# Fitting an antibody to a helical site

A tryptophan stands among the helices of our binding site, with greasy and charged side chains for neighbours. The target is a tetrapyrrole biosynthesis glutamyl-tRNA reductase dimerisation domain-containing protein from Anaerolineae, and the binder is an antibody Fv.

Target: MRYSENYTQICEATETLAAERVGRALTEREKQAIWHAGTLTWLEMRVQVPMRKAQVAEQVETILEVAADELDGRLEELIAELARMIGTLLERELSVDERQQLSAIPTVVAVLIMGEDLAAAESHEREALFAQLLRGLA

Starting binder: VH: EVKLVESGGGLVKPGGSLKLSCAASGFDEDYEYMSWIRQTPEKRLEWVATIFYETGNSYYPDSVKGRFTISKDNARNTLYLQMSSLRSGDTALYYCTRNEDDDIPKPVWGQGTTVTVSS VL: DVLMTQTPLSLPVSLGDQASISCRSSQSLLDPADDNLLEWYLQKPGQSPKLLIYKASNRASGVPDRFSGSGSGTDFTLKISRVEAEDLGVYYCFQGYHDPFTFGSGTKLEIK

The two are predicted to dock like this:
Amino acid sequence: MRYSENYTQICEATETLAAERVGRALTEREKQAIWHAGTLTWLEMRVQVPMRKAQVAEQVETILEVAADELDGRLEELIAELARMIGTLLERELSVDERQQLSAIPTVVAVLIMGEDLAAAESHEREALFAQLLRGLA
Amino acid sequence: EVKLVESGGGLVKPGGSLKLSCAASGFDEDYEYMSWIRQTPEKRLEWVATIFYETGNSYYPDSVKGRFTISKDNARNTLYLQMSSLRSGDTALYYCTRNEDDDIPKPVWGQGTTVTVSS
Amino acid sequence: DVLMTQTPLSLPVSLGDQASISCRSSQSLLDPADDNLLEWYLQKPGQSPKLLIYKASNRASGVPDRFSGSGSGTDFTLKISRVEAEDLGVYYCFQGYHDPFTFGSGTKLEIK
């Protein structure tokens, strides 16, 4: 998964701080709550600031669990928005099979990266790139 | 009565350096984040840099990363933008902005300071 | 980068007309807290931009109720119910959700 330098910076800092505060390695769900939040501002204001104010490990664990729960709640809707945007970029409707393959996208950040990659590509290359990205989900 | 006043703009040759200042007054709370936003001669608005108060973390778009540095002096209530390796594409009116509440934003913008990069 | 596409680029009106400005983002602006992180700004001649609308539909403090924002996901609209002379200027949409933060190219509201 490719992340921007800004996003990598804040995610690494957040992961390091969280692990230090809980006194153990983070679980995969806790790492996903950090790396898959999708925005600098969210991580700064909803994760970093509260963690710096927390007094015990349980409060840090609660912050991460709440963040993870919110991310779970948004994924289906964001995949539907991605499918519509891809249809616009390709100037066609997506097939049933293509929409089904998109439902395998595991995270909010993966949705955003696919959209960015397709939008940045030249229009004549987008069909091939989309097919390639869909194969990567399998 | 709250206000931000930018200063330090001017004419500079390509490859040169310049340091912008943004003095804040009239605020009774700490900010959540402050930013530099620039407006090109074509009137496009571009984000340039953001610094977060609590963490001190700073962020930049790729177009200026490695050339510009945002910093703060909380004792003087002043924000800075150190610019180096300036290019003609950096010519713009540079605004300072301040946000005290991310949830219900009430951003304050200064009047801007002009940077012209020309031979 | 998230592309913010505004239409129209120029909108000539008569005073008292309704005006409608569109902003389309290349990525969804809906965040995990169910907020659409889209702002509208007005820049009057010789002034800095001022916030009109935040989170797609909430009027900023002091903004008249003739301004309304709507939309969700990738498609957003700013409406002015009755244009007054003080509304003239350039309107920008802005997203502060995706890195890097980006503005639309602007819509100039001007008298016919």

Every structure and binding effect here is computed rather than measured. H: and L: mark the binder's heavy and light chains, and target residues have no prefix. Numbering is sequential along each chain.

Initially, CDR-H2 lies against Thr41, Glu44 and Met45, CDR-L3 meets Asn6 and Thr39, and CDR-L1 reaches the tryptophan, Trp42. Each mutant is built from the running best and compared with it.

## 1. L:Asp34→Gly

Problem: What follows from removing this acidic CDR-L1 side chain?

Solution: Predicted binding is essentially unchanged. The aspartate sits near Glu77, a like charge, while glycine only grazes Leu78 and Glu81. The pose shifts and trades contacts elsewhere, perhaps offsetting any relief from repulsion. The starting design remains the running best.

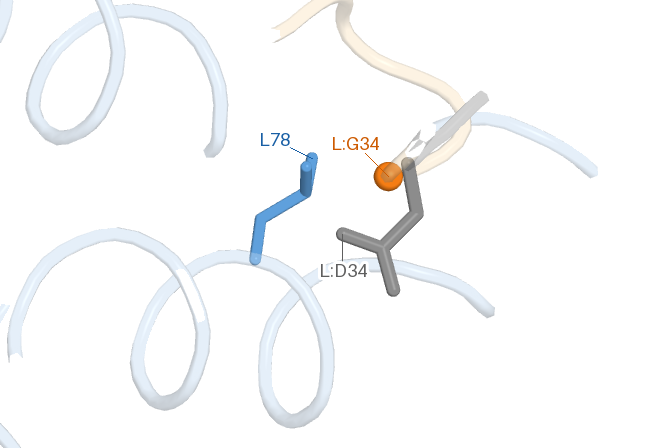
L:Asp34→Gly near Leu78, with the old binder laid onto the new pose (old side chain gray, new orange, target blue). Here and below, any dashes link polar atoms that lie close in one sampled model; the text goes by what most predictions agree on, which may be fewer bonds.

## 2. H:Tyr59→Ser

Problem: Can a small hydroxyl side chain replace tyrosine in CDR-H2?

Solution: The mutation is predicted to be severely damaging. Tyrosine rests against Asn6, Ile10, Leu40 and Glu44, and hydrogen-bonds to Glu44. Serine yields no reliable pose, probably because it lacks both the ring's surface and its reach.

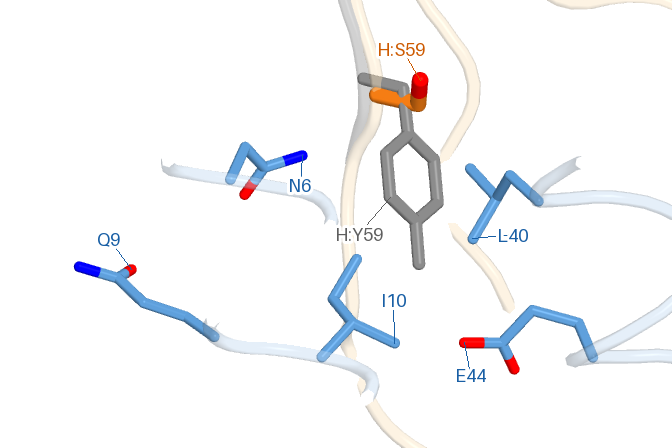
H:Tyr59→Ser with Asn6, Ile10, Leu40 and Glu44.

## 3. L:Gln27→Asn/L:Ala33→Gly

Problem: What if two CDR-L1 residues each lose a carbon?

Solution: The pair is predicted to be tolerated, without gain, and is not kept. Unlike the glutamine, L:Asn27 engages the target, touching Leu112 and hydrogen-bonding to its backbone. Glycine largely gives up alanine's contact with Trp42, so the effects may cancel.

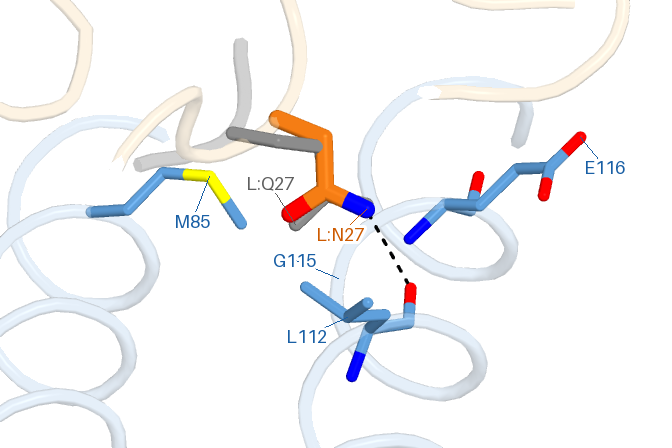
L:Gln27→Asn with Met85, Leu112, Gly115 and Glu116.

## 4. L:Ala33→Leu/L:Tyr97→Arg

Problem: How does extra bulk in CDR-L1 combine with a positive charge in CDR-L3?

Solution: Predicted binding is improved, making this the running best. Leucine keeps alanine's Trp42 contact and adds Glu70. Arginine only brushes Gly38 and Thr39, losing tyrosine's packing and backbone hydrogen bond with Thr39. Leucine is a plausible contributor, but the pose shifts and neither mutation is tested alone.

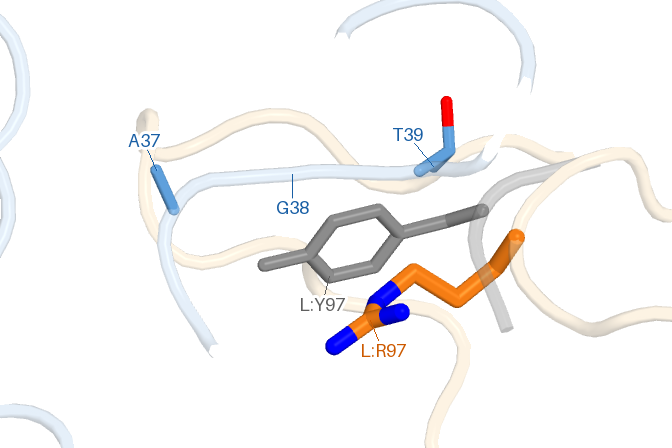
L:Tyr97→Arg beside Ala37, Gly38 and Thr39.

## 5. H:Glu54→Asp

Problem: Does length matter for this CDR-H2 acid?

Solution: Shortening it is predicted to destabilize the complex greatly. Both residues carry the same charge and lie against Val49, so the contacts do not explain the loss.

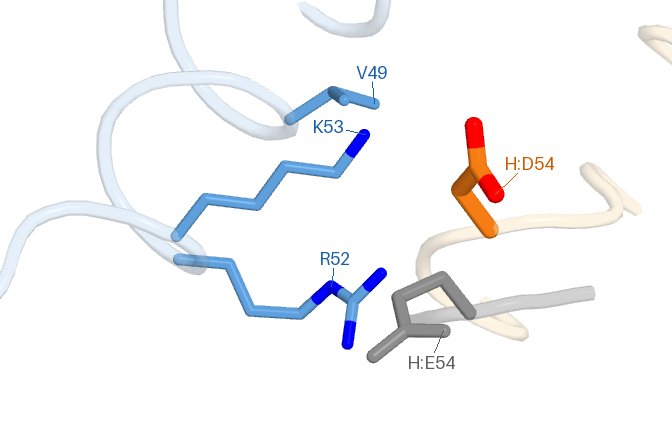
H:Glu54→Asp with Val49, Arg52 and Lys53.

## 6. H:Phe52→Leu

Problem: What happens when an aliphatic side chain replaces this CDR-H2 ring?

Solution: Predicted binding is sharply reduced. Phenylalanine covers Leu40, Thr41, Glu44 and Met45, whereas the leucine mutant cannot be placed with confidence. This helix face seems to need a broad, flat partner.

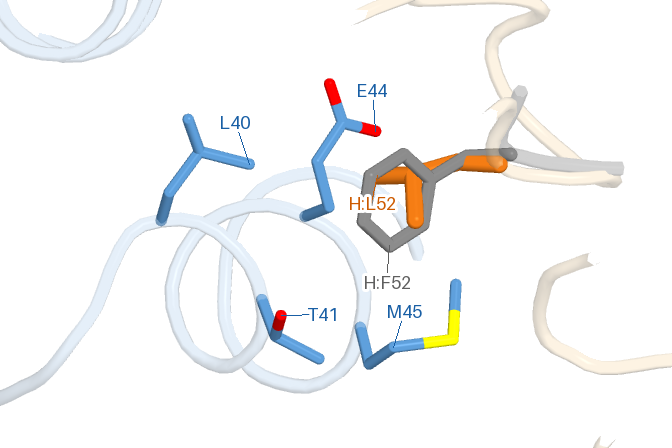
H:Phe52→Leu, laid onto the earlier pose, with Leu40, Thr41, Glu44 and Met45.

## 7. L:Leu33→Val

Problem: How does a shorter, beta-branched residue fare here in CDR-L1?

Solution: It is predicted to be highly advantageous and joins the running best. Leucine touches Trp42 and Glu70, while valine nestles against Ala37 and Trp42. Elsewhere, L:Leu30 gains Leu82, though H:Asp102 loses a salt bridge to Arg46. Valine may offer more nonpolar surface than alanine or glycine while letting the loop seat better than leucine does.

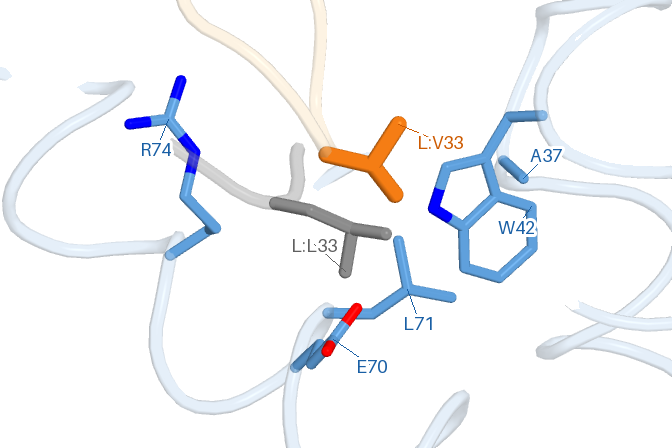
L:Leu33→Val with Ala37, Trp42 and Glu70.

## 8. H:Tyr33→Phe/L:Leu30→Asn

Problem: What if CDR-H1 loses a hydroxyl while CDR-L1 gains an amide?

Solution: The combination is predicted to be damaging. L:Leu30 lies along Leu78, Glu81, Leu82 and Met85, but asparagine merely skims Glu77. H:Phe33 also retains little of tyrosine's contact with Thr41. Uncovering the mostly greasy patch is a likely cost, although the two effects cannot be separated.

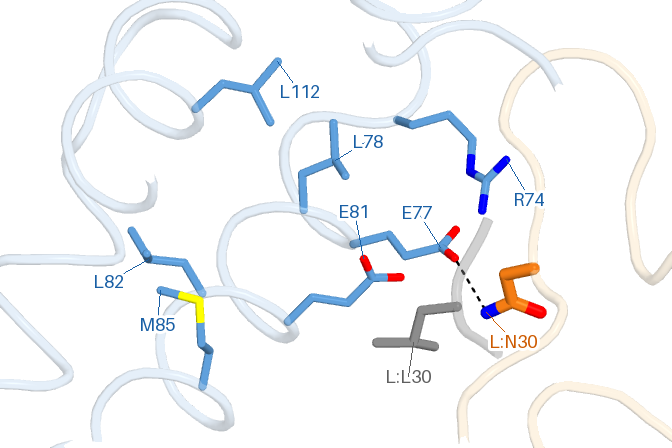
L:Leu30→Asn with Glu77, Leu78, Glu81, Leu82 and Met85.

## 9. L:Asp31→Leu

Problem: What comes of exchanging a CDR-L1 charge for a hydrocarbon of similar shape?

Solution: The exchange is predicted to stabilize the complex and is carried forward. The backbone hydrogen bond to Arg74 persists, and leucine adds packing against the target loop at Gly38 and Thr39. Nearby, L:Pro32 gains Leu78 and L:Val33 gains Glu70. Leucine is probably easier to bury here than a carboxylate.

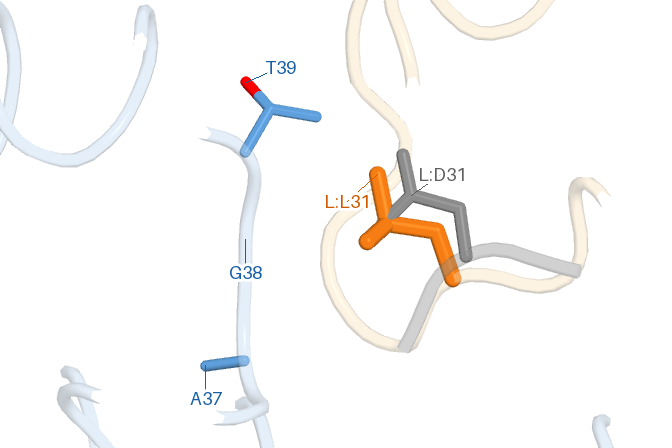
L:Asp31→Leu beside Ala37, Gly38 and Thr39.

## 10. H:Asp101→Glu/L:Leu31→Phe

Problem: How does the site respond to larger residues in both CDR-H3 and CDR-L1?

Solution: Predicted binding is reduced. Glutamate preserves the salt bridge to Arg46, and phenylalanine preserves the contacts with Gly38, Thr39 and Arg74. However, H:Phe52 loses Leu40 and L:Pro32 loses Leu78. The cost may be indirect and cannot be assigned to either mutation.

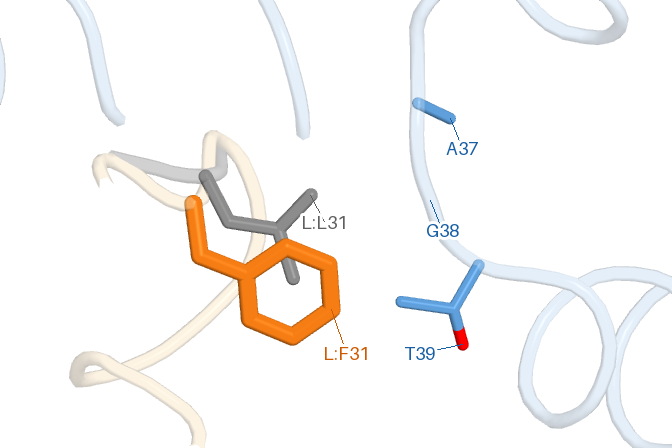
L:Leu31→Phe beside Ala37, Gly38 and Thr39.

## 11. H:Tyr59→Trp/L:Pro32→Phe

Problem: What do bigger rings do in CDR-H2 and CDR-L1?

Solution: Together they are predicted to destabilize the complex severely. Tryptophan retains the hydrogen bond to Glu44. Proline sits among Ala37, Leu71, Leu78, Val108 and Leu112, with a backbone hydrogen bond to Arg74. Of these, phenylalanine keeps only Ala37, meeting Trp42 and Glu70 in a shifted pose. Leaving that pocket is the likelier cause, though tryptophan may contribute.

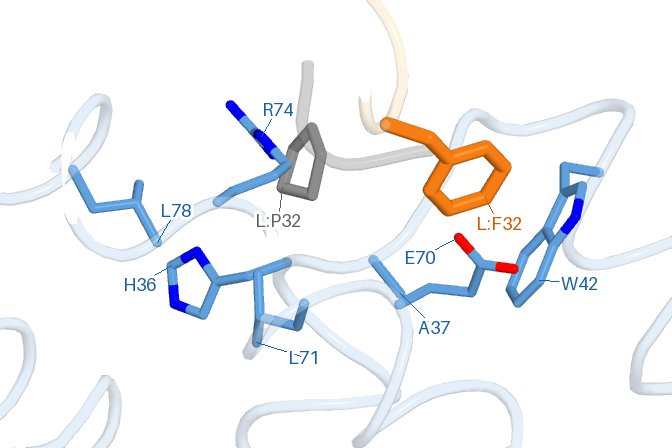
L:Pro32→Phe with Ala37, Trp42, Glu70, Leu71 and Leu78.

## 12. H:Glu54→Gly/H:Asp102→Glu

Problem: What if a CDR-H2 acid disappears while one in CDR-H3 lengthens?

Solution: Predicted binding is about unchanged, so the running best stands. Glycine gives up most of the contact with Val49, and H:Glu102 lacks the Arg46 salt bridge that aspartate makes in the running best. Neither contact appears essential, which suggests that the earlier H:Asp54 penalty involves something other than lost reach.

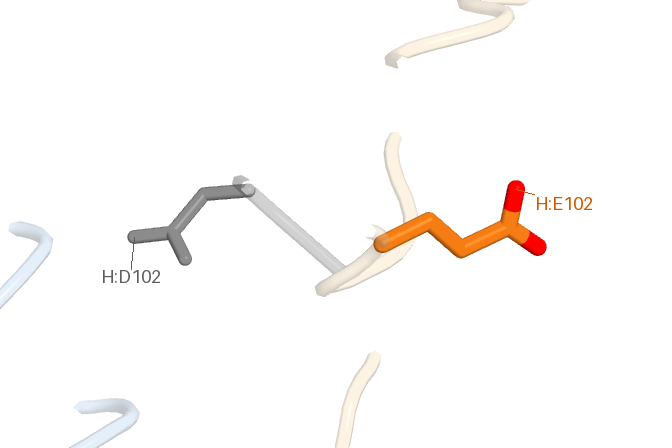
H:Asp102→Glu, with the old binder laid onto the new pose and no target residue close enough to draw.

## 13. L:Pro32→Leu/L:Val33→Ile

Problem: How do larger aliphatic residues fare side by side in CDR-L1?

Solution: They are predicted to be strongly damaging. Leucine keeps much of proline's environment and adds His36, but misses Val108 and Leu112. Isoleucine still touches Trp42, yet lacks valine's contact with Gly38 and its backbone-to-backbone hydrogen bond with Ala37. Either mutation could be unseating a closely fitted loop.

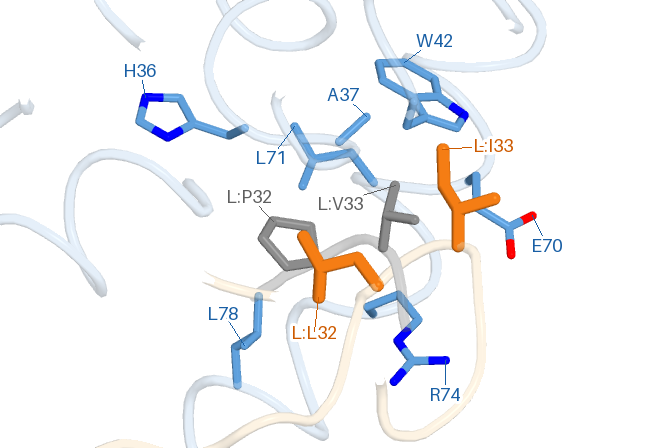
L:Pro32→Leu/L:Val33→Ile with His36, Ala37, Trp42 and Leu78.

## 14. L:Pro32→Tyr

Problem: What does a polar aromatic do in place of this proline?

Solution: Predicted binding is greatly reduced. Tyrosine touches and hydrogen-bonds to Glu70, but the hydrophobic pocket contacts and the Arg74 bond disappear. The pose shifts, and L:Ser28 loses Met85, Gly115 and Glu116. Proline's compact, rigid ring probably both fits the pocket and shapes the loop.

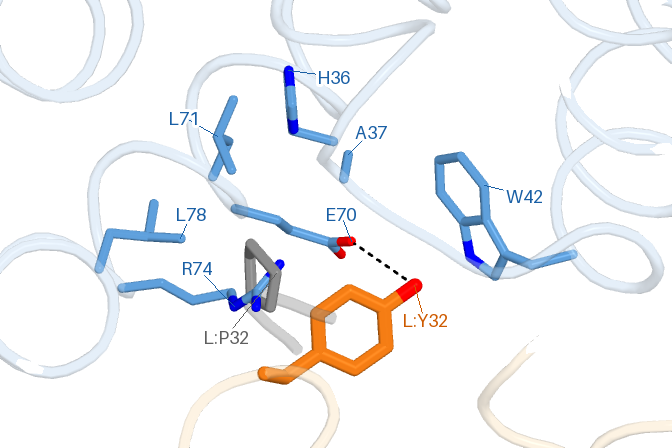
L:Pro32→Tyr with Glu70, Leu71, Arg74 and Leu78.

## 15. H:Tyr59→Asn

Problem: Can an amide do the work of this CDR-H2 tyrosine?

Solution: The swap is predicted to destabilize the complex badly. No dependable pose emerges, so there are no new contacts to read. Like serine, asparagine is probably too small to cover Asn6 and Leu40 while reaching Glu44.

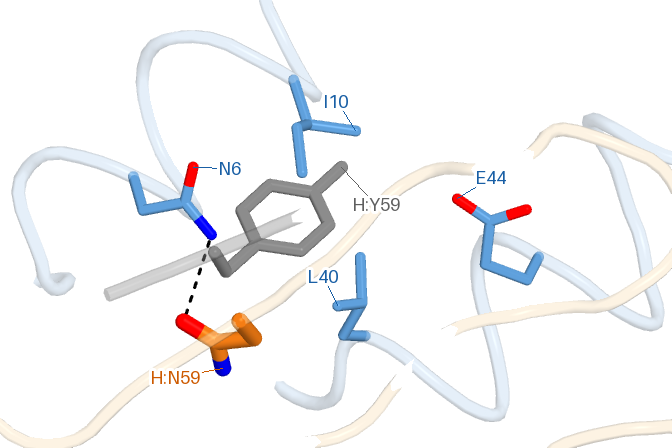
H:Tyr59→Asn with Asn6, Ile10, Leu40 and Glu44.

## 16. H:Asp102→Asn

Problem: Does the charge on this CDR-H3 residue matter?

Solution: Neutralizing it is predicted to be tolerated, but brings no gain and is not kept. The salt bridge to Arg46 disappears, and asparagine finds no lasting partner. The bridge may be redundant, since H:Asp101 also pairs with Arg46.

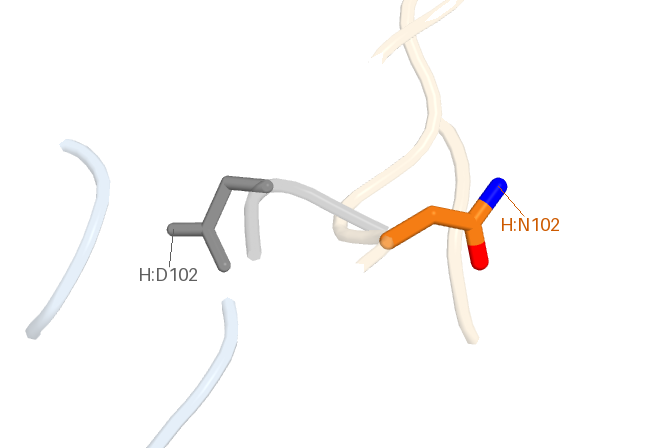
H:Asp102→Asn, with the old binder laid onto the new pose and no target residue near enough to show.

## What the target wants

The overall best carries L:Asp31→Leu/L:Ala33→Val/L:Tyr97→Arg. Its predicted binding is greatly improved over the start, and its interface is modelled with confidence.

Final binder: VH: EVKLVESGGGLVKPGGSLKLSCAASGFDEDYEYMSWIRQTPEKRLEWVATIFYETGNSYYPDSVKGRFTISKDNARNTLYLQMSSLRSGDTALYYCTRNEDDDIPKPVWGQGTTVTVSS VL: DVLMTQTPLSLPVSLGDQASISCRSSQSLLLPVDDNLLEWYLQKPGQSPKLLIYKASNRASGVPDRFSGSGSGTDFTLKISRVEAEDLGVYYCFQGRHDPFTFGSGTKLEIK

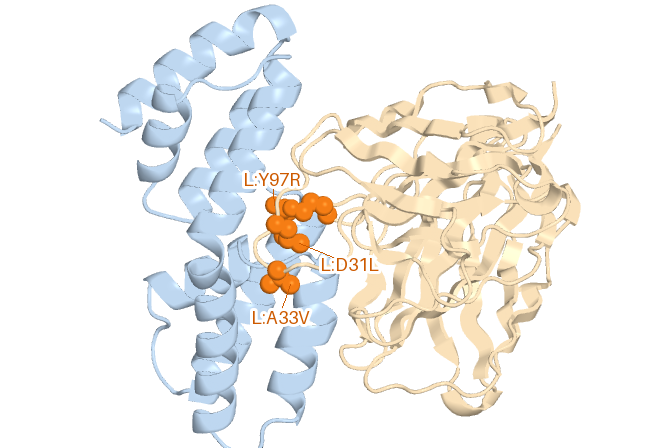
The final complex, with the target pale blue, the binder pale orange and the mutated side chains as orange spheres.

In CDR-L1, the predictions favor a run of nonpolar residues of particular sizes. L:Leu30 covers Leu82 and Met85, L:Leu31 rests on Gly38 and Thr39, L:Pro32 sits among Leu71, Leu78, Val108 and Leu112, and L:Val33 fits against Ala37 and Trp42. In CDR-L3, L:Arg97 is carried along without evidence of its own benefit.

In CDR-H2, they favor aromatic rings: H:Phe52 across the helix from Leu40 to Met45, and H:Tyr59 over Asn6 and Leu40 with a hydrogen bond to Glu44. The charges of L:Asp34 and H:Asp102 seem to matter little.

The predictions argue against shrinking those rings, replacing L:Pro32 with something bulkier, or introducing H:Asp54. Less certainly, because the evidence comes from paired mutations, they also disfavor making L:Leu30 polar or enlarging L:Leu31 or L:Val33.